# Reading a Binder Interface: A Minibinder Against a Methyltransferase

The target is the methylated-DNA-[protein]-cysteine S-methyltransferase from Chitinivorax, possibly a single domain of it.

Target sequence: MSDTIYQAILRLDGACVGVKTANDKLIGLDFLAMDMQQDCTNRLAEQVCQQLLRYSADPCFRFDVPMLLRGTPFQLRVWAELQCILPGQLLTYAALAGRVGSVARAVGQACGANPIPIIVPCHRVVSQSGLGGFNHEEDGEMLNIKQWLIGHEGRAVFSG

The binder is a 69-residue minibinder.

Starting binder sequence: SFEEIKDILRKLKEEFFKTKDDKIYKILKSISEIIIENIDEMSKEEKEKAFDLYIYAMIILQEIEEVMQ

This is the structural model for those sequences.
């Protein structure tokens, strides 16, 4: 049914992703448990899907889609700083907190609230001991998705 | 073992901050590359431990790069 909240559902190699658009802006990406694909219902959703496929082929691909991020001023500062982390780079929550003048727990909460993962790259923020504190709770599927994203980008860093 | 590799990474970090020898940085990068290039061939249990090592190594590299600036 084309009456889902998504304007596209795309299967990537590591995840199934629902694309949410409104008023010609990307407003969200959701990781879905369903193994389903839905055709794009508008041009922006098509552009987002094409760019996600380009990212699957090349993790250094630079996303260029209009986004609308809504959140507190603190969340917006954190999400802007996430966009400065390059593919294959990783930061700890403490290091990111230092960049925004905060503490690791607050930054972790803001990362967990990121409405547009992959493109706003919260997967590039990790604990010092591993994948750890992602969304305060880490289930197996979210762990697998984060591992896939990090590995995809990591292999590209060393292949050149 | 993974614990042995983790201990090696910790010792390399300590030695870098003592000596500032950029050969140690290059060794850490090589270890990171070996882990990530071989991770798809590992079992699920091995992958989880290997990702933890990869992340640890990459965080050490970041700390070193901040000093090298």

Where do the two meet? In the model, binder helices 2 and 3 lie against target helix residues Q147, I150, G151, G154, R155, V157, F158 and S159, and against loop residues G88 to T92 and V126 to L131. From binder helix 2, K29, S32, E33 and I36 touch the target's F158. I36 also reaches G151, G154 and R155, and D40 forms a salt bridge with R155. From binder helix 3, F51 packs against Q147, I150 and G151, Y54 against I150 and F158, and I55, M58 and I59 line the loops around L90.

Structures and binding changes alike are a computational model's predictions; nobody has measured them. Each step alters the baseline, meaning the best design so far, and a variant replaces the baseline only if it is predicted to bind better.

## I36->T

Binder I36, on helix 2, packs against the target's G151, G154, R155 and F158. What does I36->T do to affinity for the target?

It is predicted to reduce it, and by a large margin, so the baseline stays. T36 still meets R155 and F158 but loses both glycines, and binder I59 lets go of L90. Threonine is smaller and more polar than isoleucine, which probably suits this nonpolar contact less well.

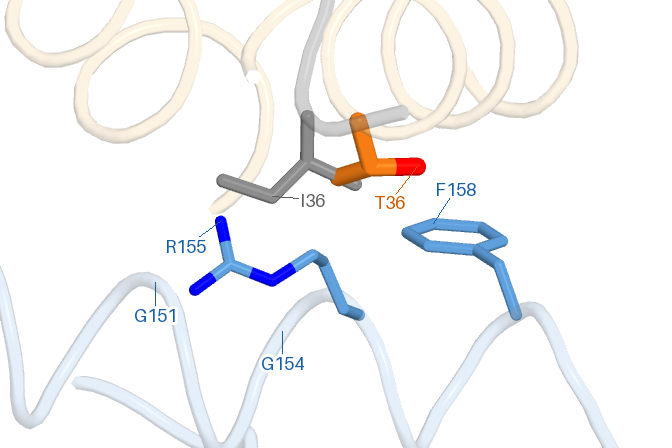
Close-up of I36->T, old side chain gray and new one orange, with target residues G151, G154, R155 and F158 in blue. Each close-up shows one of several predicted models, with close polar atoms joined by dashes; only those that persist from model to model count as bonds in the text.

## M58->K

On helix 3, binder M58 rests against the target's L90 and F158. Does M58->K make the binder stick better?

No, the model expects weaker binding, and the baseline is kept. K58 gains a hydrogen bond to the backbone of G88 and keeps L90, but F158 is lost, both here and from binder S32. A likely reason is that a charged side chain sits poorly in a largely nonpolar spot, and the new hydrogen bond does not make up for it.

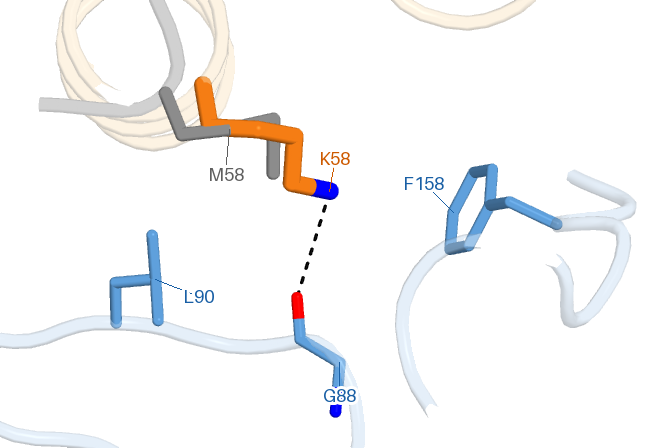
Close-up of M58->K with target residues G88, L90 and F158.

## S32->L

Binder S32 touches one target residue, F158. Were the binder to carry S32->L, how would it fare against the baseline?

Likely better, by the model's ranking, so L32 joins the baseline. The partner is still F158, although binder I36 no longer reaches that residue. Leucine offers more nonpolar surface to the aromatic ring than serine does, which plausibly accounts for the gain.

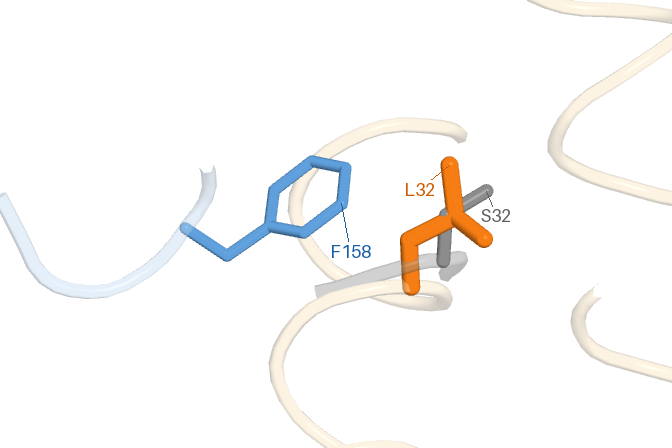
Close-up of S32->L with target residue F158.

## E33->D/I36->M/I39->V/L61->A

Four substitutions arrive together. In the baseline, binder E33 and L61 pack on the target's F158, I36 on G151, G154 and R155, and I39 only grazes R155. Should the set go into the next round?

No; it is predicted to undermine binding, and the baseline stands. D33 keeps F158 and V39 still grazes R155, but M36 holds only G154 and A61 has no steady partner. The lost nonpolar contacts may explain the drop, though the step cannot say which substitution matters most.

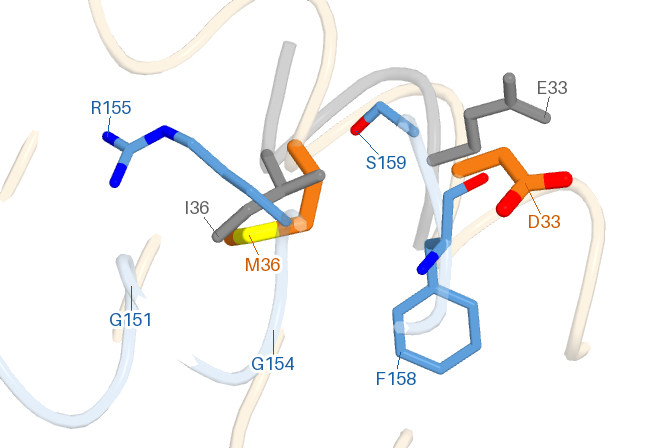
Close-up of I36->M and E33->D with target residues G151, G154, R155, F158 and S159.

## L32->V/F51->P

Binder L32 packs on the target's F158, while F51 covers Q147, I150 and G151. Does L32->V/F51->P reduce affinity?

Yes, and the predicted loss is large; the baseline is unchanged. V32 keeps F158, but P51 retains only Q147, with binder D52 picking up G130. Proline fits poorly within a helix and lacks phenylalanine's aromatic ring, so F51->P is the likelier culprit, though the pair was not separated.

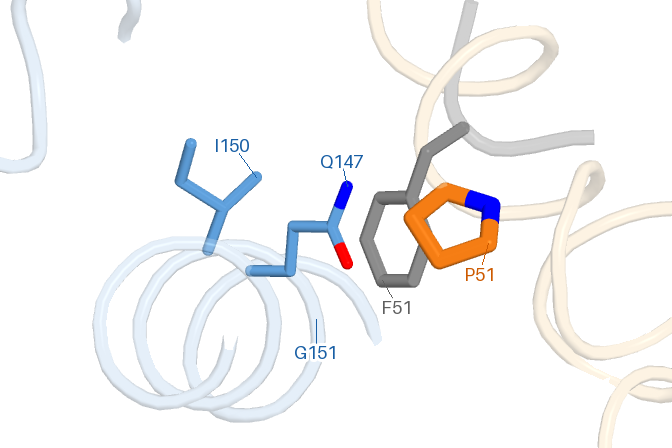
Close-up of F51->P with target residues Q147, I150 and G151.

## L32->S/F51->K/M58->K/Q62->I

Here binder L32 touches the target's F158, F51 touches Q147, I150 and G151, M58 touches L90 and F158, and Q62 hydrogen-bonds to the backbone of L90. Does changing all four affect how the binder binds?

It seems to: binding is predicted to weaken greatly, and the baseline remains. The model cannot place this variant reliably, so there are no new contacts to read. Swapping three nonpolar side chains for polar or charged ones probably hurts, but the blame cannot be divided.

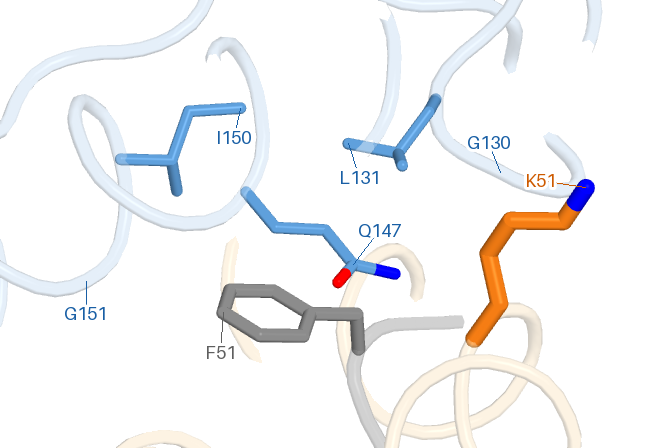
Close-up of F51->K, the variant laid onto the earlier design's pose, with target residues G130, L131, Q147, I150 and G151.

## E33->A

Binder E33 packs on the target's F158. What does E33->A, on its own, do to affinity?

It is predicted to leave it about where it was, and the baseline is not replaced. A33 only grazes F158. The glutamate's contact was apparently worth little.

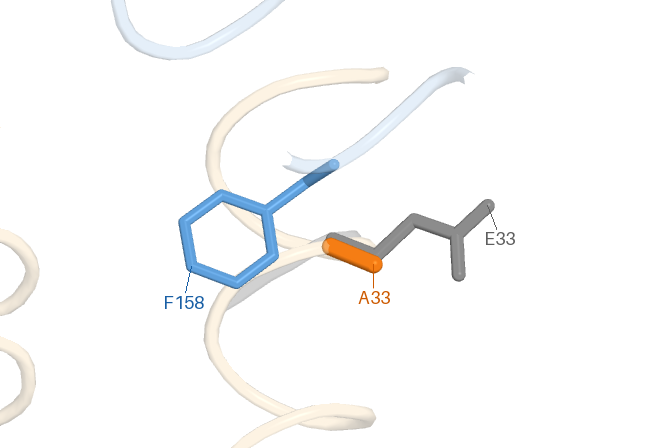
Close-up of E33->A with target residue F158.

## F51->A

Now F51 is changed alone. In the baseline it packs against the target's Q147, I150 and G151. Does F51->A make the binder stick better?

No, it is predicted to make binding worse, so F51 stays. A51 holds only Q147, while binder D52 gains G130. Alanine is probably too small to fill the space that phenylalanine occupied.

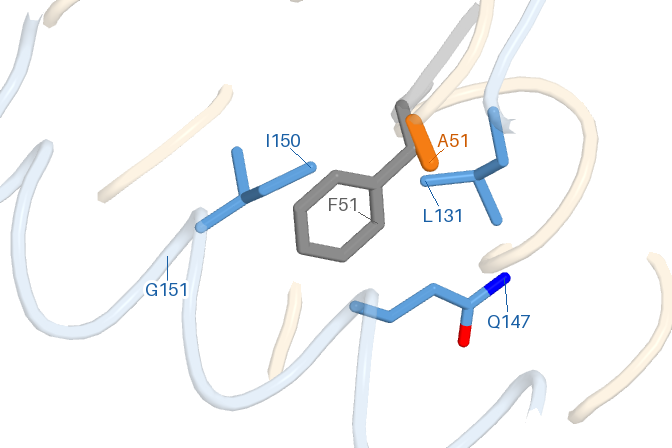
Close-up of F51->A with target residues L131, Q147, I150 and G151.

## K29->R/E33->K

Binder K29 and E33, on helix 2, both pack on the target's F158. If the binder carried K29->R/E33->K, how would it compare with the baseline?

Likely better, the model says, and both substitutions are carried forward. Each new side chain keeps F158 and adds a hydrogen bond to target backbone: R29 to V157, K33 to F158. Those added bonds may underlie the gain, but how the two share it is unknown.

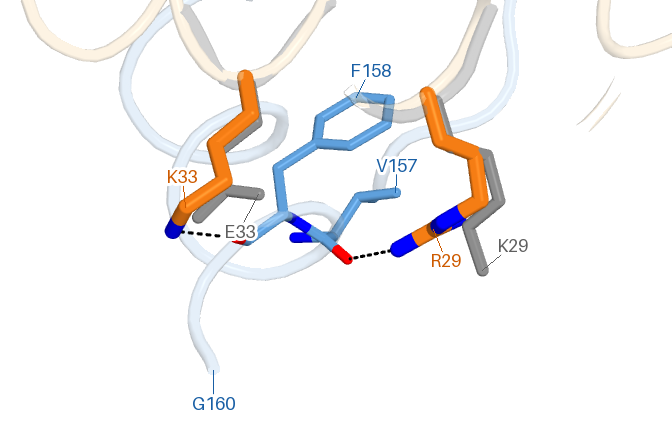
Close-up of E33->K and K29->R with target residues V157, F158 and G160.

## I39->K/F51->V

Binder I39 grazes the target's R155, and F51 packs against Q147, I150 and G151. Should I39->K/F51->V go into the next round?

No; the model predicts a large loss, and the baseline holds. K39 brings a positive charge close to R155, which is also positive, and V51 touches L131 and Q147 but not I150 or G151. Repulsion between like charges and a smaller side chain at 51 could both contribute.

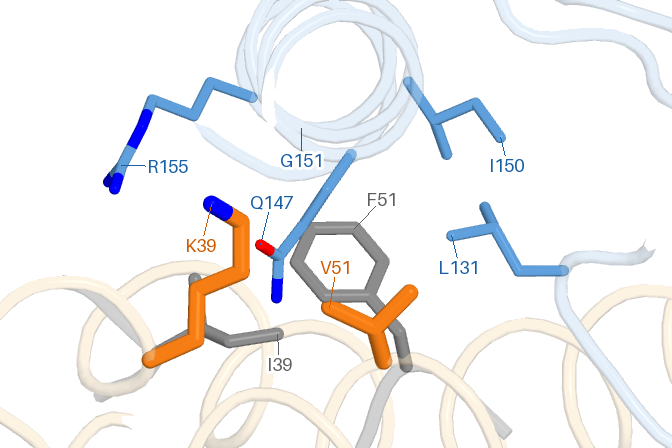
Close-up of F51->V and I39->K with target residues L131, Q147, I150, G151 and R155.

## K47->H/D52->S/Y56->S/M58->I

All four positions are on binder helix 3. K47 grazes the target's Q147, D52 grazes S129, G130 and L131, Y56 grazes Q128, and M58 packs on L90 and F158. Does this set reduce affinity?

Yes, it is predicted to, and the baseline stays. Yet H47 now packs on Q147, S52 hydrogen-bonds to the backbone of S129, I58 keeps both of M58's partners, and binder F51 and Q62 gain L131 and Q89. Against that, K33 loses its hydrogen bond to F158 and I36 loses G154. The contacts give no clear explanation.

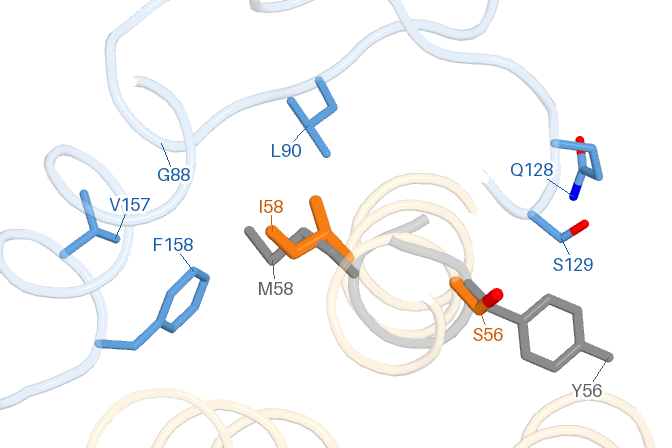
Close-up of M58->I and Y56->S with target residues G88, L90, Q128, S129, V157 and F158.

## R29->K/K33->Y/F51->Q/D52->A

Binder R29 and K33 pack on the target's F158 and hydrogen-bond to the backbone of V157 and F158 respectively. F51 packs on Q147, I150 and G151, and D52 grazes S129, G130 and L131. Does replacing all four affect binding?

It seems to: a large weakening is predicted, and the baseline is retained. The model gives no trustworthy placement, so the cause cannot be read from contacts. Putting polar glutamine where phenylalanine sat is one plausible contributor.

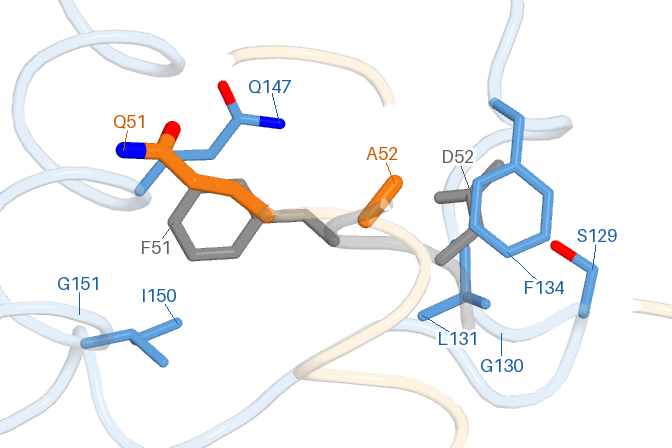
Close-up of F51->Q and D52->A with target residues S129, G130, L131, F134, Q147, I150 and G151.

## L32->E/K33->M/K47->L/L61->W

Binder L32, K33 and L61 all pack on the target's F158, K33 also hydrogen-bonds to that residue's backbone, and K47 grazes Q147. What does this set do to affinity?

It is predicted to cut it sharply, so nothing is carried forward. Again the variant has no dependable pose. The charge at 32, facing an aromatic ring, may be part of the trouble, but four simultaneous changes hide the cause.

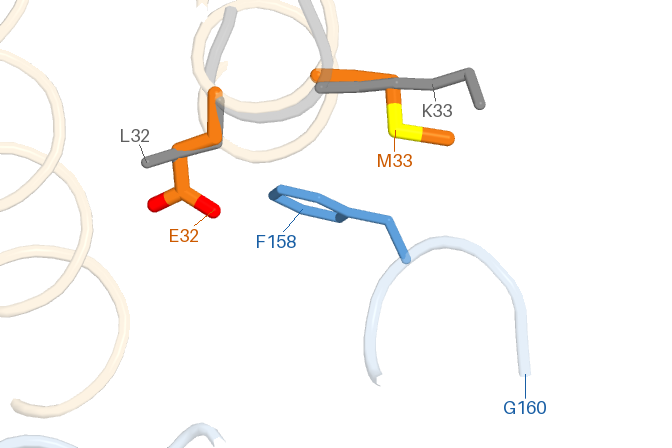
Close-up of K33->M and L32->E with target residues F158 and G160.

## F51->Q/L61->S

Binder F51 packs against the target's Q147, I150 and G151, and L61 against F158. Does F51->Q/L61->S help the binder hold on?

No, binding is predicted to become far worse, and the baseline is kept. Q51 touches only Q147, and S61 finds no steady partner. Both positions trade a nonpolar side chain for a polar one, which probably costs contact, though their shares are unknown.

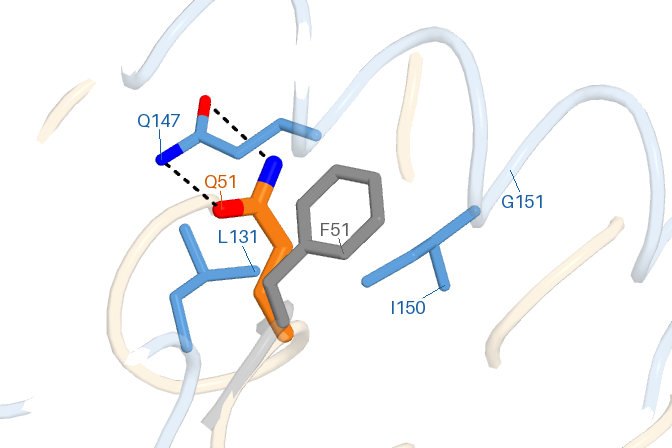
Close-up of F51->Q with target residues L131, Q147, I150 and G151.

## L32->A/M58->V/I59->L/V67->E

Binder L32 packs on the target's F158, M58 on L90 and F158, and I59 on L90 and T92; V67 has no steady partner. How would a binder with all four substitutions fare against the baseline?

Likely better, so the model's ranking makes it the new baseline. A32, V58 and L59 keep the same partners as the residues they replace, and E67 still touches nothing steadily. The contacts therefore do not explain the gain, and no single substitution can claim it.

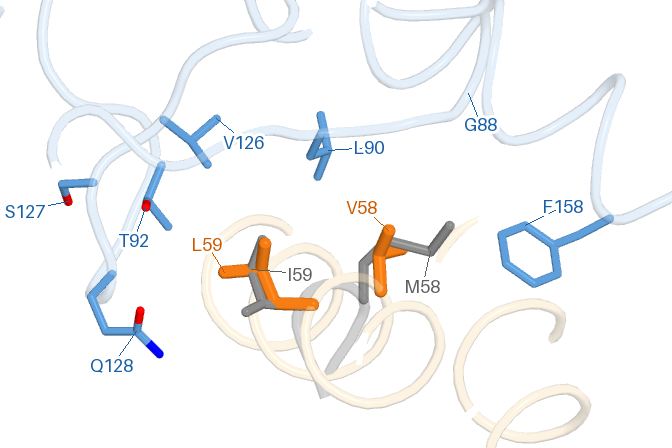
Close-up of I59->L and M58->V with target residues G88, L90, T92, V126, S127, Q128 and F158.

## R29->Y/I36->W/K47->H/V58->I

Binder R29 packs on the target's F158 and hydrogen-bonds to the backbone of V157. I36 packs on G151, G154 and R155, K47 grazes Q147, and V58 packs on L90 and F158. Should this set go into the next round?

Optional; binding is predicted to stay about level, and the baseline is not replaced. Y29 and I58 keep their predecessors' contacts. W36 packs on G154, R155 and F158 and hydrogen-bonds to the backbone of G151, while H47 packs on and hydrogen-bonds to Q147. However, binder D40 loses its salt bridge with R155 and L61 loses F158, so gains and losses may roughly cancel.

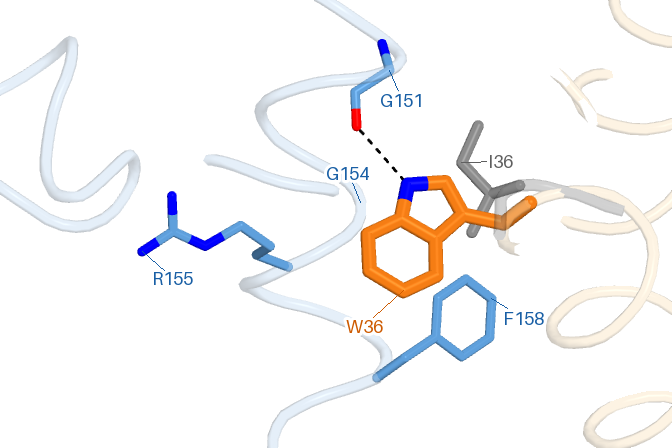
Close-up of I36->W with target residues G151, G154, R155 and F158.

## E37->P/I39->L/D40->G/E48->R

Binder D40 forms a salt bridge with the target's R155. Around it, E37 grazes S159, I39 grazes R155, and E48 grazes Q147. Does this set reduce affinity?

Yes, by a large predicted margin, and the baseline stays. None of the four new residues has a steady target contact. Proline and glycine both tend to disfavor helices, so a disturbed helix 2 may be to blame, along with the lost salt bridge.

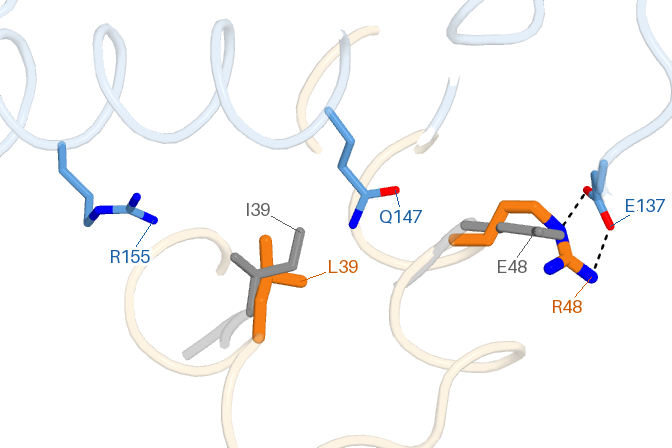
Close-up of E48->R and I39->L with target residues E137, Q147 and R155.

## E37->D/F51->Y/D52->R/L59->Q

Binder E37 grazes the target's S159, F51 packs on Q147, I150 and G151, D52 grazes S129, G130 and L131, and L59 packs on L90 and T92. Does this combination affect binding?

It seems to: binding is predicted to weaken greatly, and the baseline is unchanged. Y51 packs on L131, Q147 and I150 and hydrogen-bonds to the backbone of Q147, R52 packs on G130, and D37 grazes R155. Q59, though, only grazes T92, V126 and S127. Polar glutamine in place of leucine is a plausible weak point, but it is not isolated.

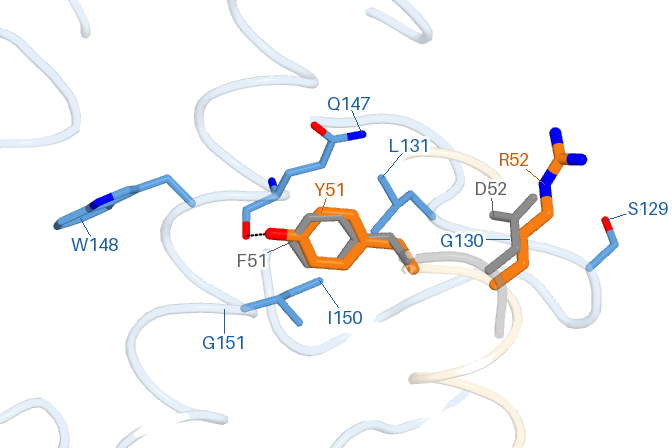
Close-up of F51->Y and D52->R with target residues S129, G130, L131, Q147, W148, I150 and G151.

## The design that remains

The best design overall is the baseline formed by L32->A/M58->V/I59->L/V67->E, on top of the earlier R29 and K33. It is predicted to bind far better than the starting design.

Final binder sequence: SFEEIKDILRKLKEEFFKTKDDKIYKILRSIAKIIIENIDEMSKEEKEKAFDLYIYAVLILQEIEEEMQ

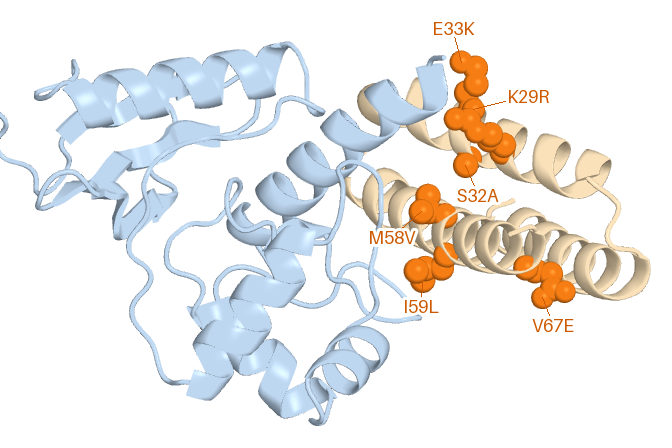
The whole final complex, target pale blue and binder pale orange, with the side chains that differ from the start shown as orange spheres.

## What this target wants from a binder

The predictions favor a nonpolar face on binder helices 2 and 3, set against the target's F158, the G151 to R155 stretch and the loop at L90.

Position 51 gives the steadiest lesson: keep phenylalanine. Alanine alone is predicted to weaken binding, and proline, lysine, valine, glutamine and tyrosine all appear only in variants that fare far worse. Position 36 wants a sizable nonpolar side chain. Threonine alone costs a great deal, while tryptophan is tolerated in a set that comes out level.

Position 32 favors nonpolar over polar: leucine beats serine on its own, and alanine sits in the final design, though it arrived with other changes. At 58, lysine alone hurts; valine is in the final design, and isoleucine's results are mixed. Leucine looks suitable at 59 and 61, but the evidence there comes only from combinations.

At the edge of F158, arginine at 29 with lysine at 33 is favored as a pair. Glutamate at 33 can become alanine with little predicted effect. D40's salt bridge with R155 may help, yet one variant loses it and stays level. Y54 and I55 contact the target but were never varied, so their worth is untested.

What should be avoided? Charge or strong polarity within the nonpolar face, shrinking F51, and, more tentatively, proline in the helices or a positive charge near R155.